Student: Which surface of the target does this nanobody cover? The target is a phage tail fiber protein from Nocardiaceae, possibly a single domain of it.

Target sequence: MAIATTGLKNTMCDAYKGAGTWLSLHTSSPGSTGANEATGGSPAYARKQTTWGTSSGGAVTGTSVTFDVAAGTYTHWGLWTASSGGTYLDGGALSASQSPGAQSQIVAPITYTQT

Starting nanobody: QVQLQESGGGLVQPGGSLRLSCAASGRTDNIIFMSWFRQAPGKEREFVAVAIWPTGKPFYADSVQGRFTVSRDDAKNTVYLQMNSLKPEDTAVYYCAIEKSLGDGSYELYWGQGTQVTVSA

Backbone model:
């Protein structure tokens, strides 16, 4: 069952934007707690802060962020309230797994769509 | 599958208070929002309030800011809407809704059956 109007969908996007701005990468599913977050590397992995755009058409997009990562396989993204610690809010699979063979950078976008 | 049960509606005088409850049962994992909407006769359904489920952080429509408060009881999978300083324009059927993340960047929305709130002198 979908929300009937685009205006109402945009209101829900605005609530989502207000929940958190810190993105993470994960080596497998974060589950319901934010498990499997990336670590290590030189430069070290850290969460990156997105800037949310305008809610429109029932969706909102944050600016892409660039992660520094050690060699490994990264499969999921997460959203958090803080740059470290904080509360895990949401996550999902990346559009494609990323498996750098050496220290590298991964660019990750984020979009929330209210359906 | 999630089932939602609203309760607490009724008839109240202007300036009065009511507390609505929404209890969720069934598959309640990965909830991101638990929300209140309302619909007056002849009008479109409008947003009232939302609780960001993991943190309990609330957001309110401007028309209810300062008068309504969202809270939750995690042990009961229940969210509450405390409505104070009620006005005739708050008269509506109030609906609870839950949004779950499906883990692939998509979401599913569940609605309750609604509870009537009437504010009349």
């Amino acid at each position: 069952m979908a929300i009937a109007t685009t205006g109402l969908k945009n209101t829900m996007c605005d609530a989502y934007k207000g929940a958190g701005t810190w993105l993470s990468l994960h080596t497998s599913s974060p589950g319901s707690t934010g498990a499997n977050e990336a670590t290590g590397g030189s430069p070290a992995y850290a969460r990156k802060q997105t800037t949310w755009g305008t809610s429109s058409g029932g969706a909102v997009t944050g600016t892409s962020v660039t992660f520094d990562v050690a060699a490994g396989t990264y499969t999921h993204w997460g959203l958090w309230t803080a740059s470290s610690g904080g509360t895990y809010l949401d996550g999902g699979a990346l559009s494609a797994s990323q498996s750098p063979g050496a220290q590298s950078q991964i660019v990750a976008p984020i979009t929330y769509t209210q359906t | 599958q999630v089932q939602l049960q609203e309760s607490g509606g009724g008839l109240v005088q202007p300036g009065g208070s009511l507390r609505l409850s929404c209890a969720a049962s069934g598959r309640t994992d990965n909830i991101i929002f638990m929300s209140w909407f309302r619909q007056a006769p002849g009008k479109e359904r409008e947003f009232v309030a939302v609780a960001i489920w993991p943190t309990g952080k609330p957001f309110y429509a401007d028309s209810v800011q300062g008068r309504f408060t969202v809270s939750r009881d995690d042990a009961k999978n229940t969210v509450y809407l405390q409505m104070n300083s009620l006005k005739p324009e708050d008269t509506a059927v109030y609906y609870c809704a839950i949004e779950k993340s499906l883990g692939d960047g998509s979401y599913e929305l569940y609605w309750g059956q609604g509870t009537q709130v009437t504010v009349s002198a």

Tutor: It covers a helical face running from target Leu8 to Ala19, plus nearby loops and the strands bearing Asp90 and Tyr112. Numbering is sequential along each chain, with no antibody scheme. Every structure and binding outcome here is computed, and none is measured.

Student: Is p.Phe33Leu with p.Glu99Met a predicted gain in affinity?

Tutor: No, predicted affinity drops sharply. In the starting nanobody, CDR1 Phe33 rests on target Met12, Ala15 and Tyr16, while CDR3 Glu99 hydrogen-bonds to target Tyr112. The variant cannot be placed reliably, and this pair alone doesn't show which mutation is responsible.

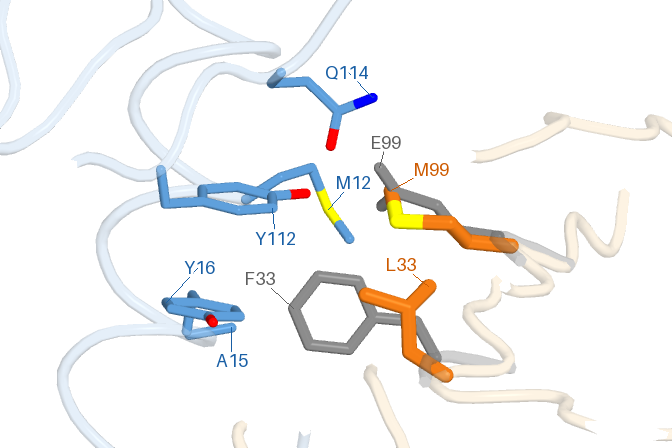
p.Phe33Leu and p.Glu99Met laid onto the earlier pose near target Met12, Tyr16 and Tyr112, with old side chains gray, new ones orange and target residues blue. In every panel, a dashed line is a polar contact in that particular model; a bond that most other predictions lack is treated as absent in the text.

Student: Tell me whether p.Asn30Pro with p.Phe59Tyr leaves binding better or worse.

Tutor: Worse, by prediction. CDR1 Asn30 only grazes the target, whereas proline meets target Tyr88. In CDR2, Tyr59 sits more firmly on target Ala15 than phenylalanine does. Other contacts come and go, and the losses, including binder Ser101's hydrogen bond to target Asp90, may outweigh the gains.

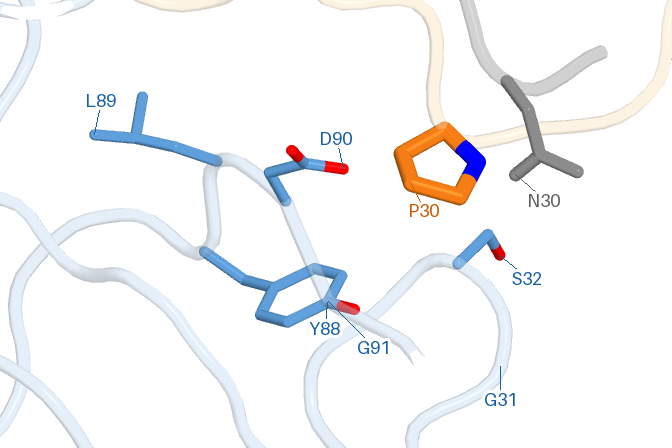
p.Asn30Pro beside target Gly31, Ser32 and Tyr88.

Student: Does p.Phe59Arg with p.Tyr107Trp improve binding, or is it a liability?

Tutor: It's a large predicted liability. CDR3 Tyr107 hydrogen-bonds to target Asp90 and lies against both it and Tyr112. Tryptophan is bulkier and lacks the hydroxyl, while arginine brings charge near target Ala15. Either could interfere, but no dependable pose emerges.

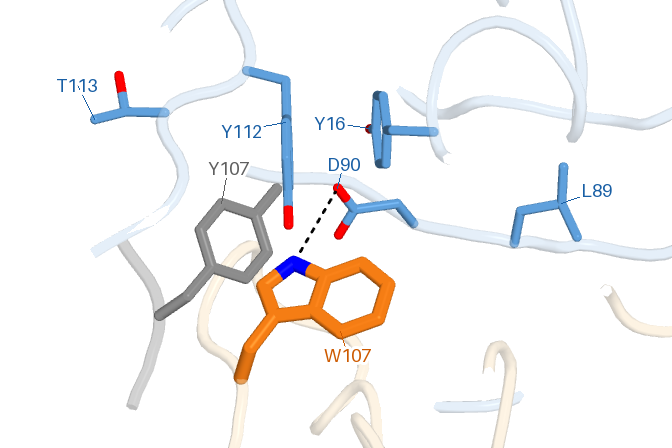
p.Tyr107Trp beside target Asp90 and Tyr112.

Student: If we make p.Glu99Met alone, do we lose affinity?

Tutor: Yes, predicted affinity falls steeply, again without a trustworthy pose. Methionine cannot reproduce glutamate's hydrogen bond to target Tyr112, which suggests that the starting design depends on it. This mutation could account for the first variant's result by itself.

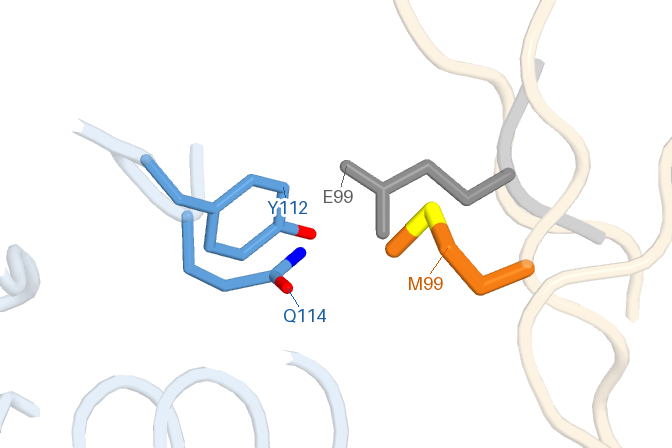
p.Glu99Met beside target Tyr112 and Gln114.

Student: Is p.Phe33Leu with p.Pro54Tyr expected to raise affinity?

Tutor: Yes, predicted affinity improves, and both mutations carry forward. CDR2 Pro54 touches target Thr87 and Leu89, while the larger tyrosine spreads across Ser32, Tyr88 and Leu89. Binder Leu33 makes lighter contact than phenylalanine, and Ser101 loses its hydrogen bond. Tyrosine's broad ring plausibly compensates, though neither mutation is isolated.

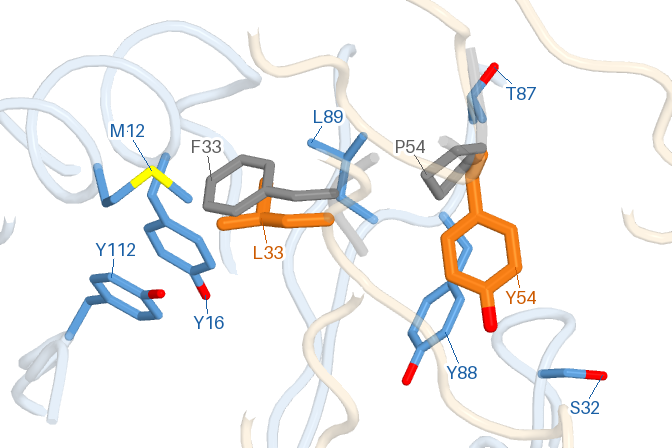
p.Pro54Tyr and p.Phe33Leu with target Met12, Ser32, Tyr88 and Leu89.

Student: Is p.Pro58Thr with p.Tyr107Arg better or worse than the best design so far?

Tutor: Far worse in the prediction, with no reliable placement. CDR2 Pro58 has no lasting target contact, but may stiffen its loop. Arginine replaces the ring lying against target Asp90 and Tyr112. Their effects can't be separated here.

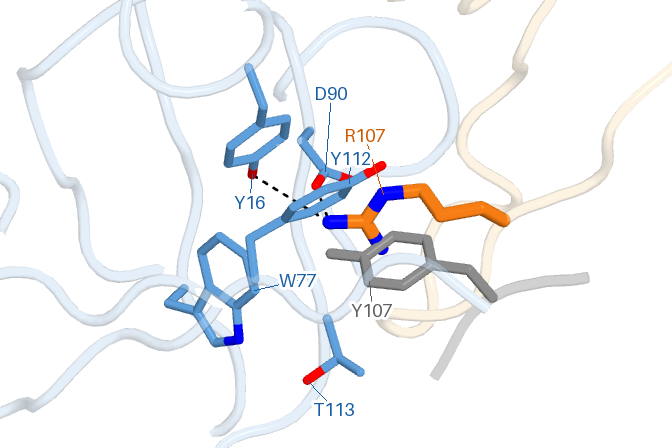
p.Tyr107Arg beside target Asp90 and Tyr112.

Student: Does p.Asn30His with p.Lys57Ser help binding, or is it a liability?

Tutor: It's a predicted liability. Histidine settles against target Gly31 and Ser32, but the short serine in CDR2 loses lysine's hydrogen bond to the backbone of target Gly18. Binder Tyr54 also shifts from target Ser32 and Tyr88 to Thr87. Those losses may outweigh the new packing.

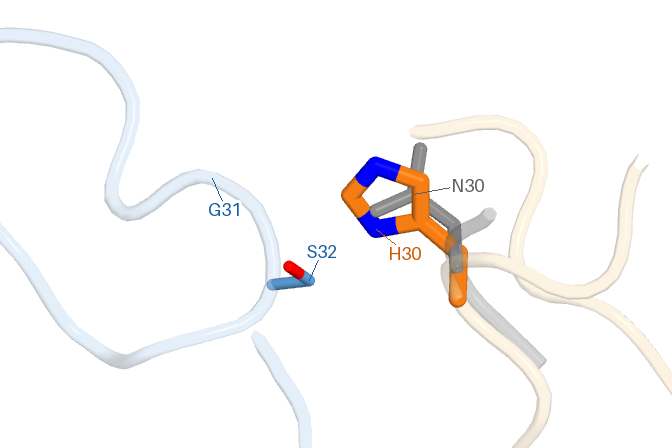
p.Asn30His beside target Gly31 and Ser32.

Student: If we make p.Ile52Pro, do we lose affinity?

Tutor: No, we are predicted to gain it, and the proline stays. In CDR2, isoleucine contacts target Ala19, while proline covers Ala15 too. Binder Leu33 settles onto target Met12 and Ala15, although Tyr54 gives up some packing. Alanines leave a shallow surface, and a compact ring that constrains the loop probably suits it.

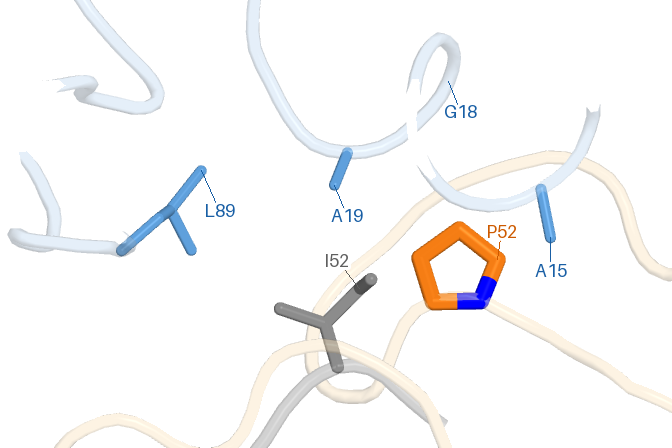
p.Ile52Pro beside target Ala15 and Ala19.

Student: Is p.Pro52Val with p.Tyr54Pro a gain-of-affinity pair?

Tutor: No, it greatly reduces predicted affinity. Valine still touches target Ala15 and Ala19, but proline at binder position 54 keeps only Thr87, losing Leu89. Binder Leu33 also leaves target Ala15 and Tyr16, which suggests poorer seating on the helix.

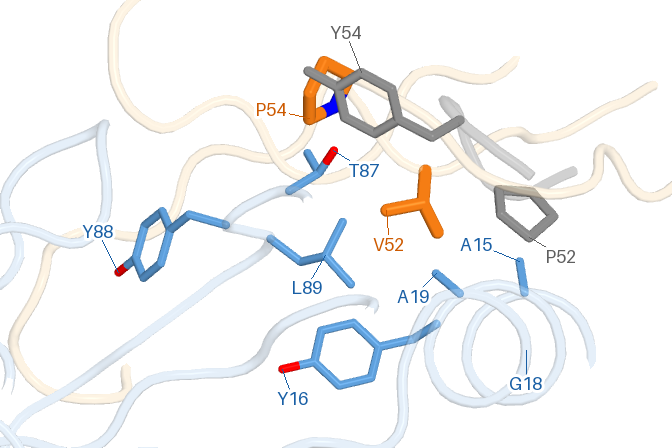
p.Pro52Val and p.Tyr54Pro with target Ala15, Ala19, Thr87 and Leu89.

Student: Tell me how p.Leu33Val with p.Gly103Ala compares with the best design so far.

Tutor: Predicted binding is worse. Binder Leu33 now spans target Met12, Ala15 and Tyr16, but the shorter valine reaches only Ala15. CDR3 Gly103 brushes target Gly91 and Gly92, and alanine makes no steady contact. Reduced reach is a plausible cause, though binder Glu99 also loses a hydrogen bond to target Gln114.

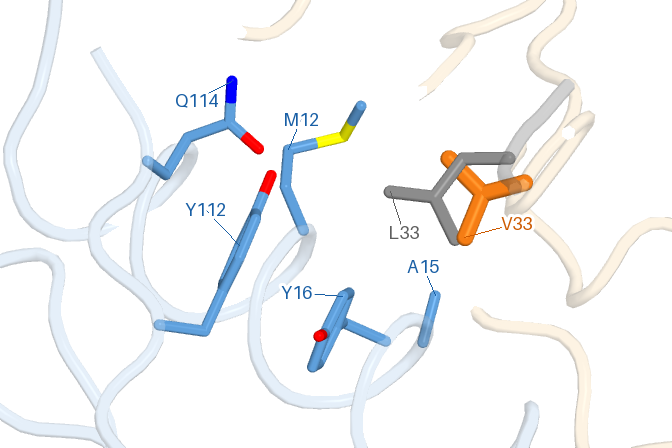
p.Leu33Val beside target Met12, Ala15 and Tyr16.

Student: Is p.Ser101Leu with p.Tyr107Arg an improvement or a liability?

Tutor: A severe liability in the model, and the nanobody binds in a different pose. In the best design so far, CDR3 Ser101 and Tyr107 both hydrogen-bond to target Asp90. Here leucine lies on target Tyr16 and Leu89, and arginine bonds to Tyr112 and Gln114. Abandoning Asp90 may remove an anchor.

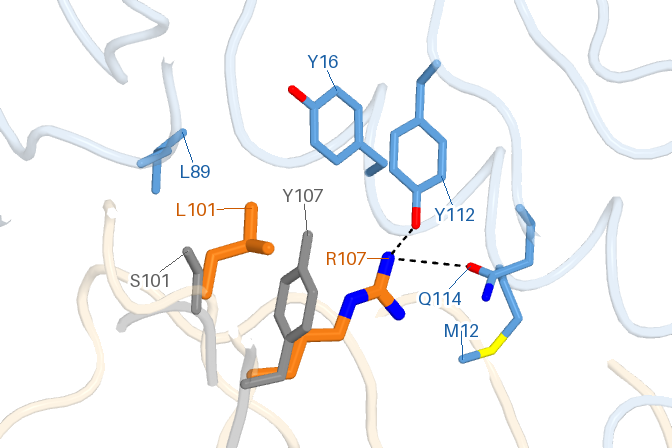
p.Tyr107Arg and p.Ser101Leu near target Tyr16, Leu89, Tyr112 and Gln114, with the old binder laid onto the new pose.

Student: Does p.Pro52Val alone cost affinity?

Tutor: Yes, predicted affinity falls a long way. Valine keeps target Ala19 but loses Ala15, and binder Leu33 leaves target Tyr16. New hydrogen bonds to the target backbone don't compensate. Since both valine variants fare badly, with or without the Ala15 contact, proline's control of loop shape may matter more than that contact.

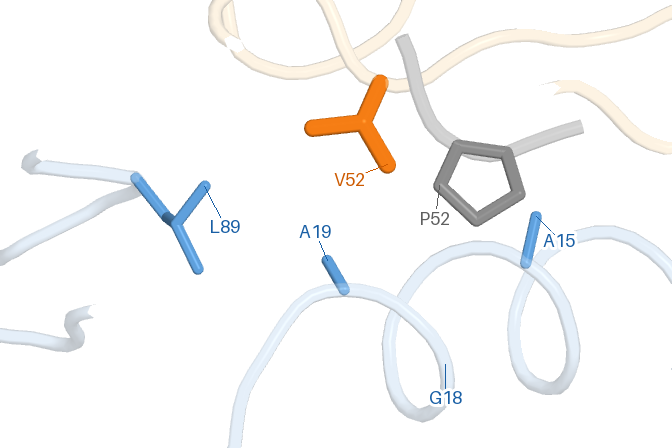
p.Pro52Val beside target Ala15 and Ala19.

Student: Is p.Phe59Tyr with p.Gly103Thr a gain in affinity?

Tutor: No, predicted affinity is about unchanged, so neither is kept. Both rings lie on target Thr11, Asp14 and Ala15, and the added hydroxyl finds no evident partner. Threonine at binder position 103 makes no persistent contact, but glycine offers little to lose.

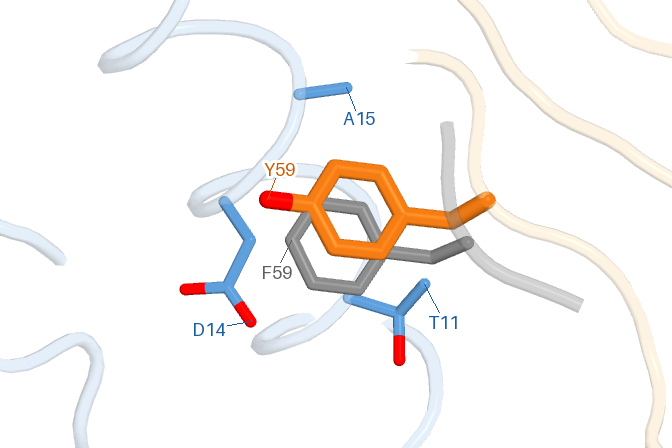
p.Phe59Tyr beside target Thr11, Asp14 and Ala15.

Student: Tell me whether p.Gly56Glu with p.Ser101Asp binds better or worse.

Tutor: Much worse, as predicted, and its position on the target is uncertain. Aspartate replaces a hydrogen-bond donor to target Asp90 with a like charge, so repulsion is plausible. Glutamate could also crowd CDR2 where glycine skims target Gly18.

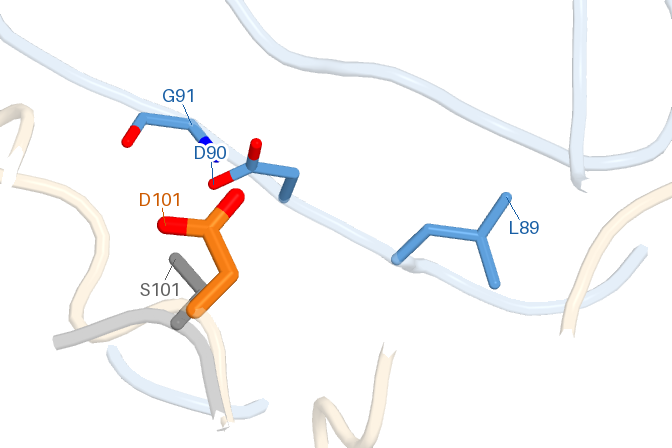
p.Ser101Asp laid onto the earlier pose beside target Leu89, Asp90 and Gly91.

Student: Does p.Tyr107Arg by itself improve binding, or is it a liability?

Tutor: It's a predicted liability. Arginine trades tyrosine's hydrogen bond for a salt bridge to target Asp90 and still contacts Tyr112. Packing on Asp90 goes, as does binder Leu33's contact with target Tyr16. The contacts don't fully explain the result, but a salt bridge is no guarantee of a gain.

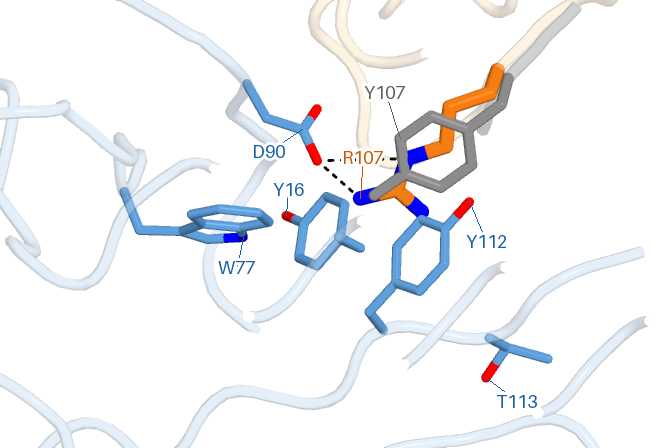
p.Tyr107Arg beside target Tyr16, Asp90 and Tyr112.

Student: If we make p.Leu33Ile with p.Gly103Gln, do we lose affinity?

Tutor: No, predicted affinity holds about level, and neither carries forward. Isoleucine keeps target Met12 and Ala15 but misses Tyr16. Glutamine reaches further than glycine, hydrogen-bonding to target Tyr88 and the Gly91 backbone. The effects may cancel, or both may be small.

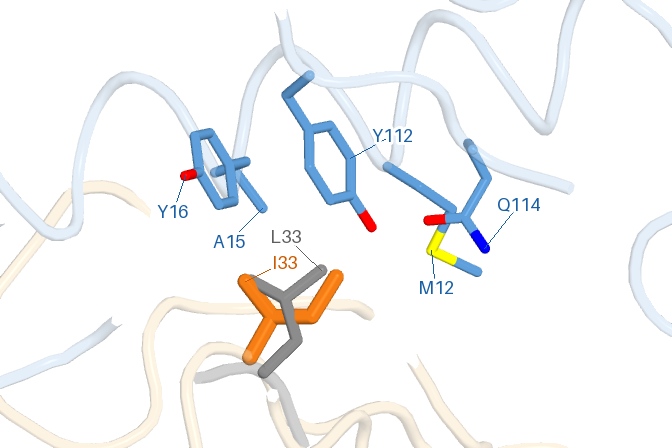
p.Leu33Ile beside target Met12, Ala15 and Tyr16.

Student: Is p.Glu99Met with p.Tyr107Lys a gain-of-affinity pair?

Tutor: Yes, predicted affinity improves, and both are kept. Methionine exchanges glutamate's hydrogen bonds to target Tyr112 and Gln114 for packing on Tyr112. Lysine preserves tyrosine's packing on target Asp90 and Tyr112 and forms a salt bridge to Asp90, although binder Leu33 and Pro52 lose some helix contacts. Methionine is harmful in the starting design, so its effect seems to depend on lysine or the earlier mutations. Neither member of this pair can take sole credit.

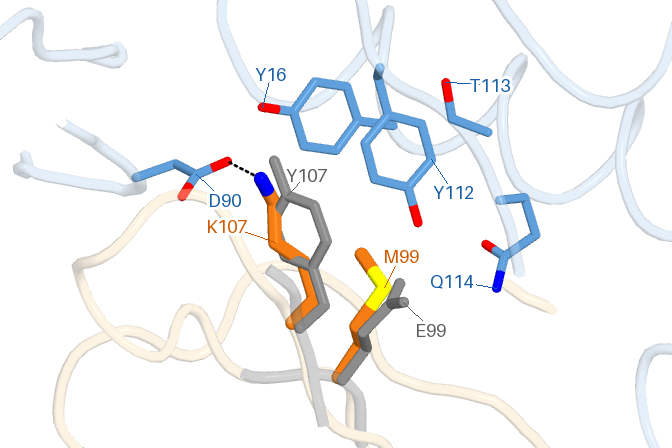
p.Tyr107Lys and p.Glu99Met with target Asp90, Tyr112 and Gln114.

Student: Which design is best overall?

Tutor: That last variant, carrying p.Phe33Leu, p.Ile52Pro, p.Pro54Tyr, p.Glu99Met and p.Tyr107Lys. It is predicted to bind far better than the start, with a confidently modelled interface.

Final sequence: QVQLQESGGGLVQPGGSLRLSCAASGRTDNIILMSWFRQAPGKEREFVAVAPWYTGKPFYADSVQGRFTVSRDDAKNTVYLQMNSLKPEDTAVYYCAIMKSLGDGSKELYWGQGTQVTVSA

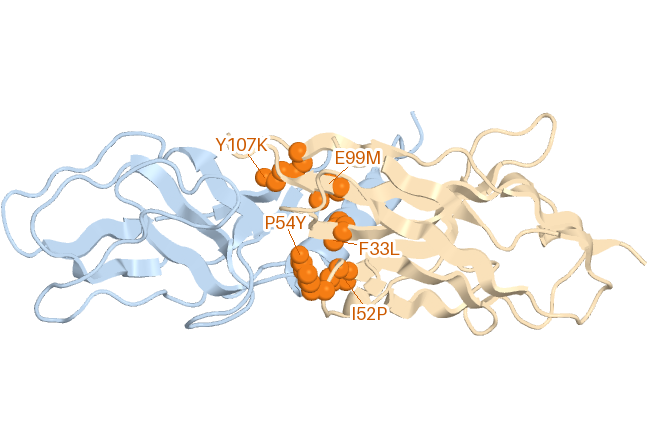
The final complex, with the target pale blue, the binder pale orange and side chains that differ from the start as orange spheres.

Student: So what does this target want from a binder?

Tutor: The predictions favor nonpolar cover along the target helix. Binder framework residues Phe37 and Phe47 meet target Leu8, an aromatic ring at binder position 59 lies over Thr11, Asp14 and Ala15, and proline at 52 sits against Gly18 and Ala19. Leucine suits binder position 33, as does isoleucine in the pairing tried. Binder Tyr54, which arrives with Leu33, covers target Thr87 and Leu89.

On the strands, they favor a small hydrogen-bond donor, binder Ser101, at target Asp90. Binder Lys107 supplies both charge and packing there, paired with Met99 against target Tyr112.

They disfavor valine at binder position 52, arginine at 107, and methionine at 99 in the otherwise unchanged start. With less certainty, because these come only in pairs, they also argue against valine at 33, serine at 57, and leucine or aspartate at 101.